Student: The target is a pirin C-terminal domain-containing protein from Thermaceae, possibly just one domain of it: MYRQPREAYEARIHTTHYRLYGMMYLIPGGGTADLLNAEGKNYLPTTGVLLYEAGHQHPPDPKDLKASINFVAVQKNHIRWLVGGRPATLRTSRAMVERRRLALLYSGYFLAGDLEVPKGVRLSDFLSLAKPFQTLHSAGLYLLQPQRPVIEIEPYERFEFVTVNLAQAEGVLEAPTGAPEDTRLTLFG

The starting design is a 63-residue helical minibinder: SKAEQRRKLRRVLDMYLHESPEAGLNMFAFLFSQANPDEREAAEEFADRNPDQFRPVYDEVMR

Predicted starting complex, target first:
């Protein structure tokens, strides 16, 4: 069977130990999460890769550059989150969805954003069946500051969407409607 | 394992289709809408097992 040519997209990939900036190749009609969740494919092929030490700074400091590599197969289970490509989209109007705001805990920061879940389904049931890579909409990266409520701090960076690996987050929290104002995520302080 | 996850998926979908059919259909449609073209054969198997409930959603997603 002939496979359609893939579409090239710039990607910023945060892994356990690195940041990678390069090109990834999406399946036609699919989003970034669909590519990352593809069964039987444990690696994400990337090209034209600039490899930096881990960190959240964007754009990265040029002094943190570790390598320039023509091709890297990035092991998907080491990807924490990724910026680039397309959000996952529903291919049917028959699915009713609702947005639930989640906060994903990482070392030194968290990502908060809206996860689309099927309406009427308990979040725990959905998360138990969901593929590891999910799209968070209206997302932000928040630096942990022990002396301040996280909710009252502007995000360090905002994203229209970000693709996250739920299996790599150190914690997942559901926030109240909108921003997680009442929690402060003081749970982190 | 994949086999264990598929058995859990069937059990949870069957529970929702029995207890809250609208939520069960929402879950099925959502999960299959995230499938890429490489998973098309598996999605057809799910639709064929329960044609009255799943086939119309499958056809819309996979068209």
């Amino acid at each position: 069977m002939y496979r359609q040519p893939r579409e090239a997209y710039e990607a910023r990939i945060h892994t356990t130990h690195y940041r990678l900036y390069g090109m990834m190749y999406l399946i036609p009609g699919g989003g970034t999460a669909d590519l990352l969740n593809a069964e039987g494919k444990n690696y994400l092929p990337t090209t034209g890769v600039l490899l930096y030490e881990a960190g959240h700074q964007h754009p990265p400091d040029p002094k943190d550059l570790k390598a320039s590599i023509n091709f890297v197969a990035v092991q998907k289970n080491h990807i924490r989150w990724l910026v680039g490509g397309r959000p996952a989209t529903l291919r049917t109007s028959r699915a009713m969805v609702e947005r639930r705001r989640l906060a994903l805990l990482y070392s030194g920061y968290f990502l908060a954003g809206d996860l689309e879940v099927p309406k009427g389904v308990r979040l725990s049931d959905f998360l138990s069946l969901a593929k590891p890579f999910q799209t968070l909409h209206s997302a932000g990266l928040y630096l942990l500051q022990p002396q301040r409520p996280v909710i009252e701090i502007e995000p360090y960076e905002r994203f229209e969407f970000v693709t996250v690996n739920l299996a790599q987050a150190e914690g997942v929290l559901e926030a109240p409607t909108g921003a997680p104002e009442d929690t402060r995520l003081t749970l982190f302080g | 394992s994949k086999a264990e996850q598929r058995r859990k998926l069937r059990r949870v979908l069957d529970m929702y289709l029995h207890e809250s059919p609208e939520a069960g259909l929402n879950m099925f449609a959502f999960l299959f809408s995230q499938a890429n073209p490489d998973e098309r054969e598996a999605a057809e198997e799910f639709a064929d097992r329960n044609p009255d409930q799943f086939r119309p959603v499958y056809d819309e997603v996979m068209r």

What is the site like?

Tutor: The target offers a hydrophobic patch, including Leu90, Val97, Pro118, Val121, Phe126 and Leu129, bordered by loop backbone and the charged Arg94, Asp125 and Lys131. The binder's second helix lies across it. All structures and binding effects here are computed, not measured, and may be mistaken.

Student: How does N26Y alter the interaction with the target?

Tutor: The predicted interaction is diminished. Binder Asn26, in the second helix, hydrogen-bonds to the backbone of target Met96 and Lys119. Tyrosine rests against both but makes neither bond, suggesting that packing cannot replace them.

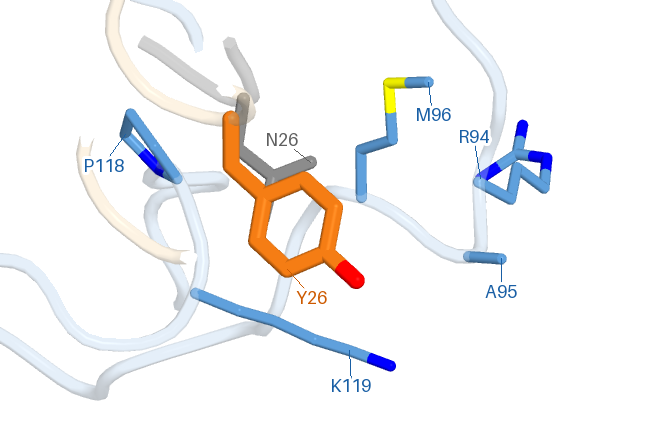
N26Y near target Met96 and Lys119, with the old side chain gray, the new one orange and target residues blue. In every panel, a dashed line is a polar contact in that particular model; the description keeps to bonds found in a majority of the models.

Student: Does N26L give the target a stronger partner than the current lead?

Tutor: No, a far weaker one is predicted, with no reliable placement on the target. Leucine is close to asparagine in size, so the missing hydrogen-bonding amide is the likely problem.

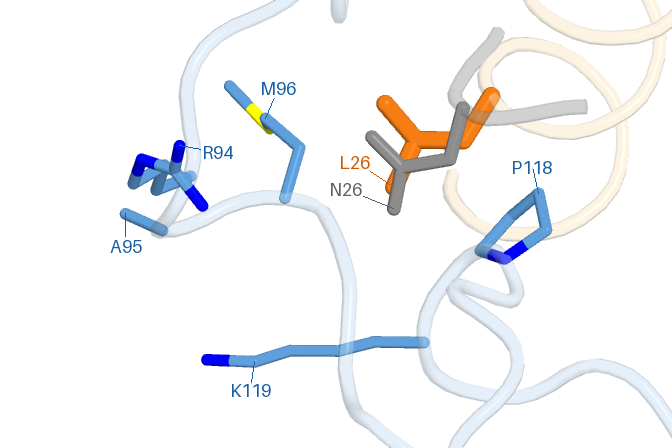
N26L beside target Arg94, Met96 and Lys119.

Student: What's the binding verdict on M15I+F30K?

Tutor: Unfavorable: much weaker predicted binding, and no dependable pose. Binder Met15 only grazes the target, whereas Phe30 sits against target Leu90, Val97, Glu116, Pro118 and Phe126. A charge in that mostly greasy pocket is plausibly costly, though neither swap is tested alone.

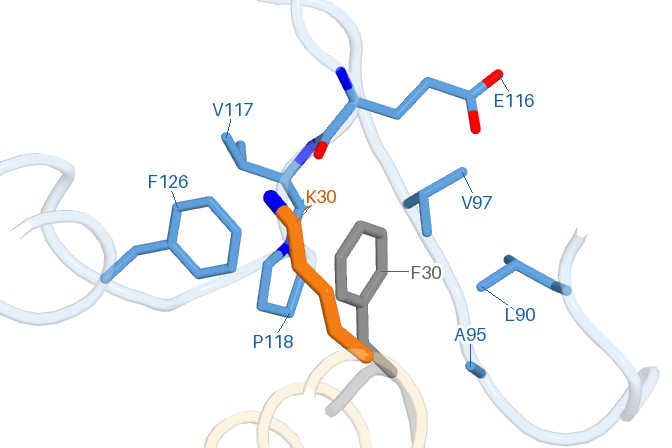
F30K laid onto the earlier design's pose, among target Leu90, Val97, Pro118 and Phe126.

Student: Would G24A hurt the binder's grip?

Tutor: No, binding is expected to hold steady. Neither glycine nor alanine at this second-helix position makes lasting contact with the target, and the added methyl seems tolerated. The starting design remains the current lead.

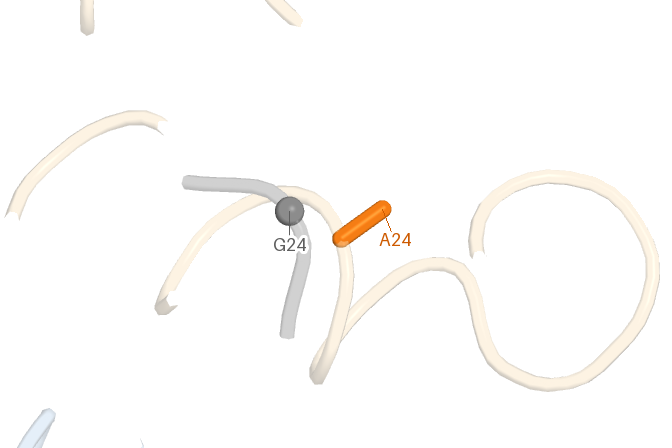
G24A, with no target residue close enough to draw.

Student: Is E60R an improvement over the current lead?

Tutor: No, it's predicted to be on par. Binder Glu60, in the fourth helix, hydrogen-bonds to target Thr92 and forms a salt bridge with Arg94. Arginine gives up both and just brushes target Met96, so those links appear dispensable here.

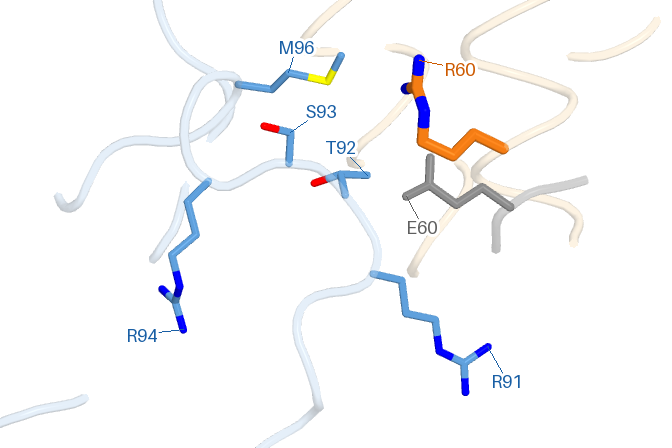
E60R near target Thr92, Arg94 and Met96.

Student: Is binding lower or higher after E60T?

Tutor: Neither; it is computed to be essentially the same. The short, neutral threonine has no persistent target contact. Binder Met27 and Ala29 gain packing against target Asp125 and Met96 respectively, which may offset the loss.

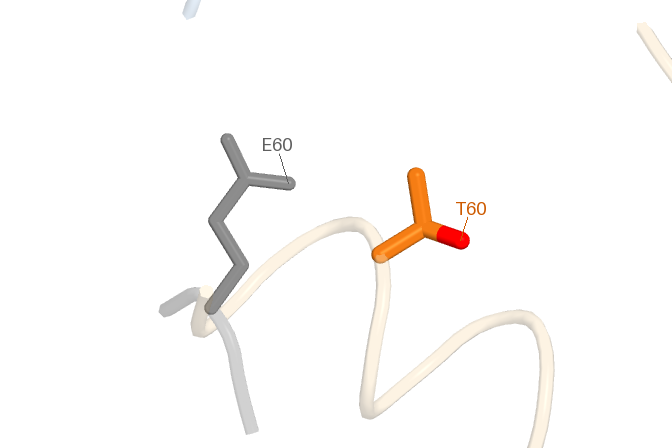
E60T, with the old binder laid onto the new pose and no target residue near enough to draw.

Student: What does K8N+Q34R do to the interaction?

Tutor: It leaves the modelled interaction about the same. In the first helix, binder Lys8 leans on target Leu129, which asparagine hardly reaches. Binder Gln34 only skims target Asp34, while arginine forms a salt bridge with it and bonds to the backbone of target Thr89, but also approaches the target's positive Arg91. Gains and losses may cancel.

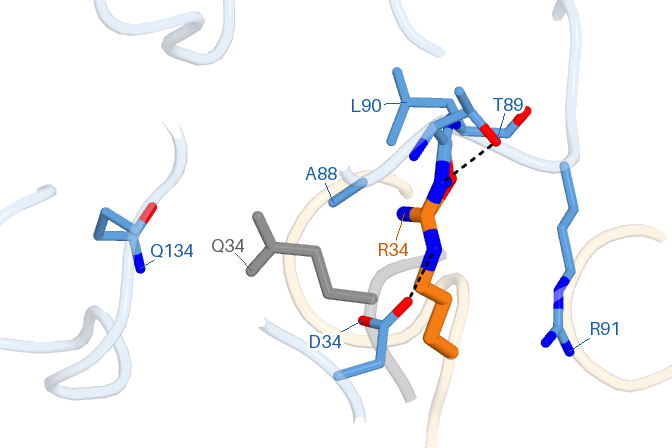
Q34R with target Asp34, Thr89 and Arg91.

Student: Does V12W+Y16D make a stronger partner for the target?

Tutor: No, a weaker one is predicted, and its pose is uncertain. In the first helix, binder Val12 touches target Leu129, while Tyr16 lies against target Val121 and hydrogen-bonds to Asp125 and the Arg122 backbone. Tryptophan may crowd its neighbors, and aspartate may repel target Asp125; either could be responsible.

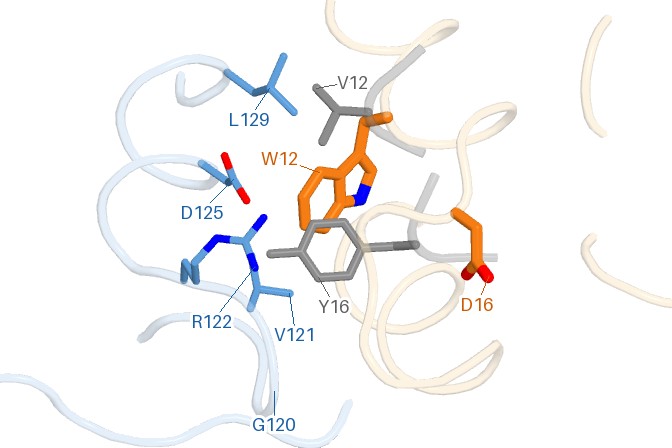
V12W+Y16D laid onto the earlier design's pose, beside target Val121, Arg122, Asp125 and Leu129.

Student: What's the verdict on V12Q+N26Y?

Tutor: Unfavorable: far weaker predicted binding, without a trustworthy pose. N26Y alone does less damage, which suggests that replacing binder Val12 with polar glutamine beside the target's hydrophobic Leu129 adds to the harm.

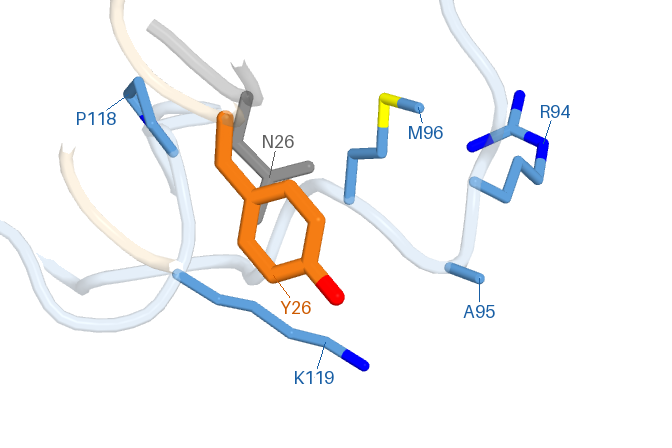
The N26Y swap of this mutant, near target Met96, Pro118 and Lys119.

Student: Would E39S loosen the binder's grip?

Tutor: No, predicted binding holds steady. Binder Glu39, in the third helix, pairs with target Lys131 but also sits near the target's own Glu39. Serine drops the attraction and the repulsion together, perhaps an even trade.

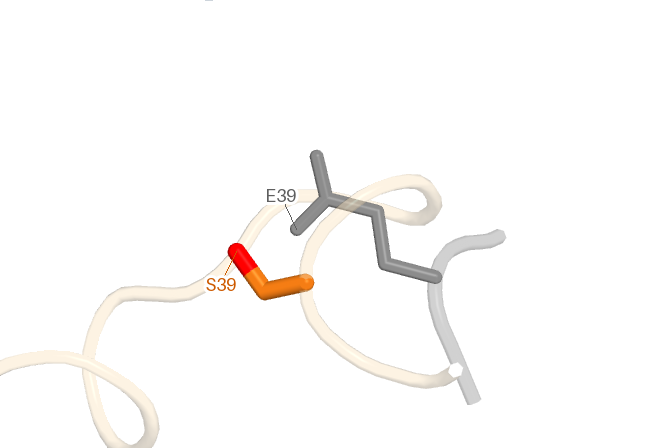
E39S, with the old binder laid onto the new pose and no target residue within drawing range.

Student: Does N26E improve on the current lead?

Tutor: No, it's a large predicted step backward, and the mutant finds no convincing pose. Glutamate is longer than binder Asn26, charged, and unable to donate hydrogen bonds, so it probably suits the backbone of target Met96 and Lys119 poorly.

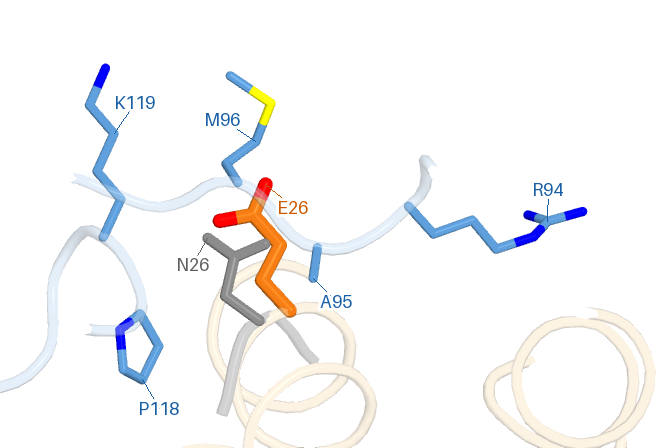
N26E laid onto the earlier design's pose, near target Arg94, Met96 and Lys119.

Student: Is binding lower or higher after N26F?

Tutor: Much lower, by prediction, with no settled placement. Phenylalanine's ring cannot make asparagine's bonds to the target backbone. Aromatic, aliphatic and acidic replacements all lose here, pointing to a need for the small amide.

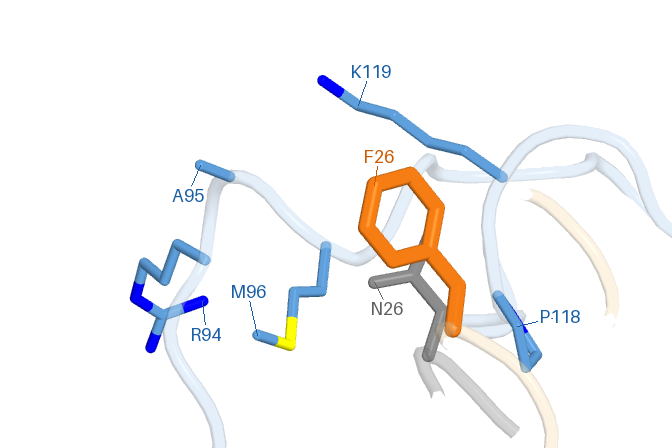
N26F beside target Ala95, Met96 and Lys119.

Student: How does E60D alter the interaction?

Tutor: The predicted interaction is enhanced, and this mutant becomes the current lead. Aspartate keeps glutamate's hydrogen bond to target Thr92 and salt bridge with Arg94, while binder Ser33 gains a bond to the backbone of target Arg91. Since removing the acid costs little, the benefit may come from a shorter side chain letting that loop fit better.

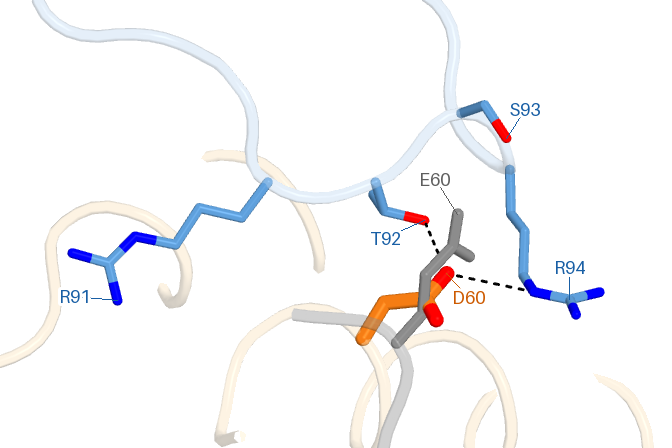
E60D with target Arg91, Thr92 and Arg94.

Student: Does E19L+L31V give the target a stronger partner than this new lead?

Tutor: No, a weaker one is expected. Binder Glu19 has no stable contact, and leucine there reaches target Asp125 and Leu129. But binder Leu31 rests on target Phe126 and Leu129, and the smaller valine loses both. The pose shifts, taking binder Lys8 and Leu9 off target Leu129. The lost packing may outweigh the gain, though the swaps cannot be judged separately.

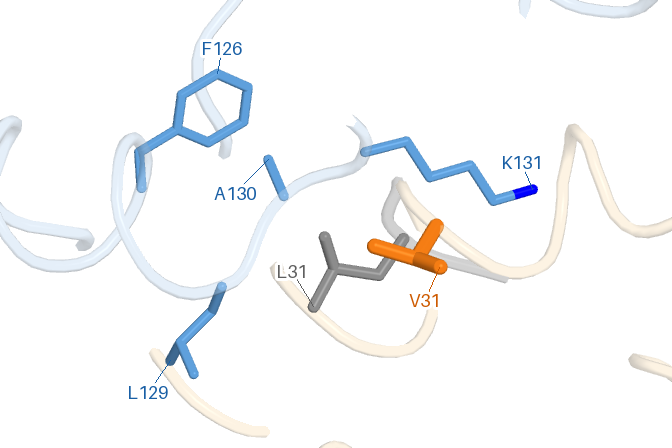
L31V near target Phe126, Leu129 and Lys131.

Student: What's the binding verdict on Q34M?

Tutor: Unfavorable: much weaker computed binding. Binder Gln34 lightly touches target Asp34, Ala88, Lys131 and Gln134; methionine brushes only Asp34 and Ala88. Binder Asn26 and Ser33 also lose bonds to the backbone of target Met96 and Arg91 respectively. A polar side chain may suit this edge, but its faint contacts don't explain so large a drop.

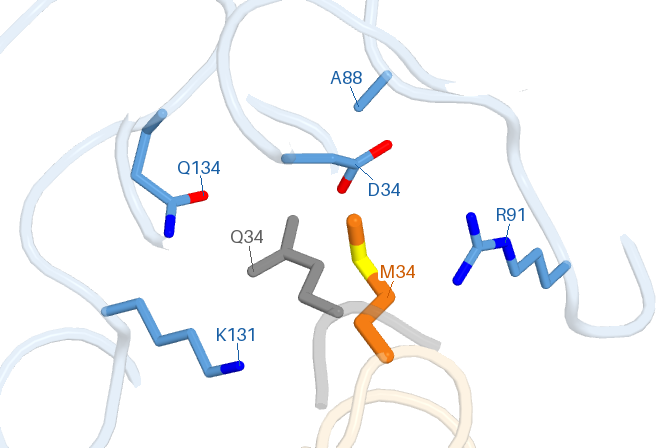
Q34M among target Asp34, Ala88, Lys131 and Gln134.

Student: Would F32L hurt the binder's grip?

Tutor: No, it is predicted to improve it greatly, and it joins E60D in the current lead. Neither residue at this second-helix position contacts the target steadily, yet the pose shifts. Binder Arg11 gains a salt bridge with target Asp125, and binder Ser1 and Lys8 gain hydrogen bonds to target Glu39 and the Leu129 backbone respectively. Binder Leu9 and Val12 leave target Leu129. The smaller side chain may let the binder's helices repack, but that is an inference.

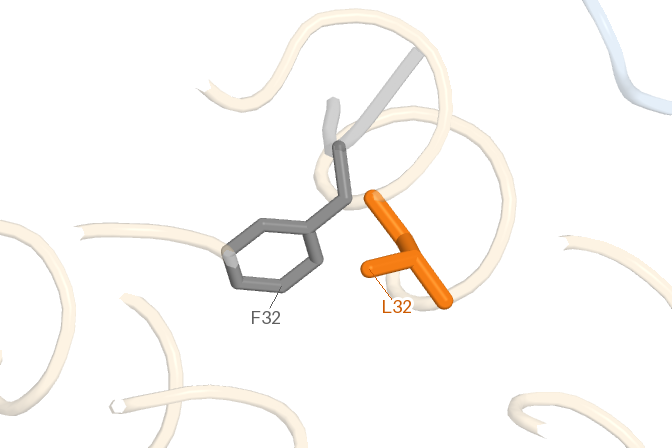
F32L, with no target residue close enough to show.

Student: Is Q34E+D60E an improvement over the current lead?

Tutor: Yes, a predicted improvement, and both swaps are kept. Binder Gln34 bonds to target Lys131 through its own backbone. Glutamate retains that, packs against the lysine, and adds hydrogen bonds to its backbone and to target Gln134. Binder Asp60 has no lasting contact in the shifted pose, whereas the longer glutamate reaches target Arg94 for a salt bridge. Both acids sit by positive residues, and either could supply the gain.

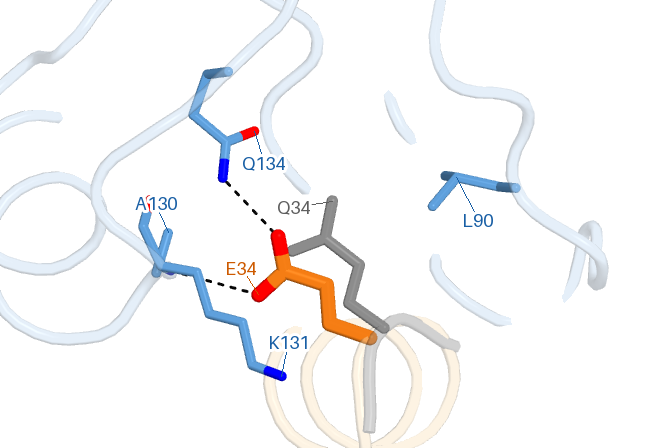
Q34E beside target Lys131 and Gln134.

Student: Which design is best overall?

Tutor: That last mutant, predicted to bind far better than the start. Position 60 is back to glutamate, so its net change is F32L+Q34E: SKAEQRRKLRRVLDMYLHESPEAGLNMFAFLLSEANPDEREAAEEFADRNPDQFRPVYDEVMR

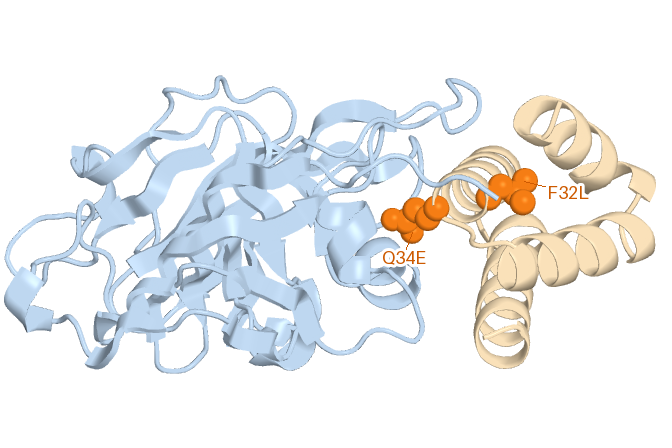
The final complex, with the target pale blue, the binder pale orange and side chains that differ from the start as orange spheres.

Student: So what does this target want from a binder?

Tutor: The predictions favor a second helix that lays hydrophobic side chains on the central patch: binder Phe30 against target Leu90, Val97, Pro118 and Phe126, and binder Met27 against target Val121, Phe126 and Leu129. Beside them they favor the small amide of binder Asn26, bonding to loop backbone, and a polar residue at 34, with glutamate reaching target Lys131 and Gln134.

Around the rim, the final model pairs binder Arg11 with target Asp125 and binder Glu60 with target Arg94. Position 60 is tolerant, and its preferred length seems to depend on the pose. Leucine is favored over phenylalanine at binder position 32, so residues away from the contact surface matter too.

The predictions argue against replacing binder Asn26 or placing methionine at 34. Less certainly, because the evidence comes from paired swaps, they also disfavor a charge at 30, glutamine at 12, and the combinations V12W+Y16D and E19L+L31V, which trade away side chains that already pack against the target.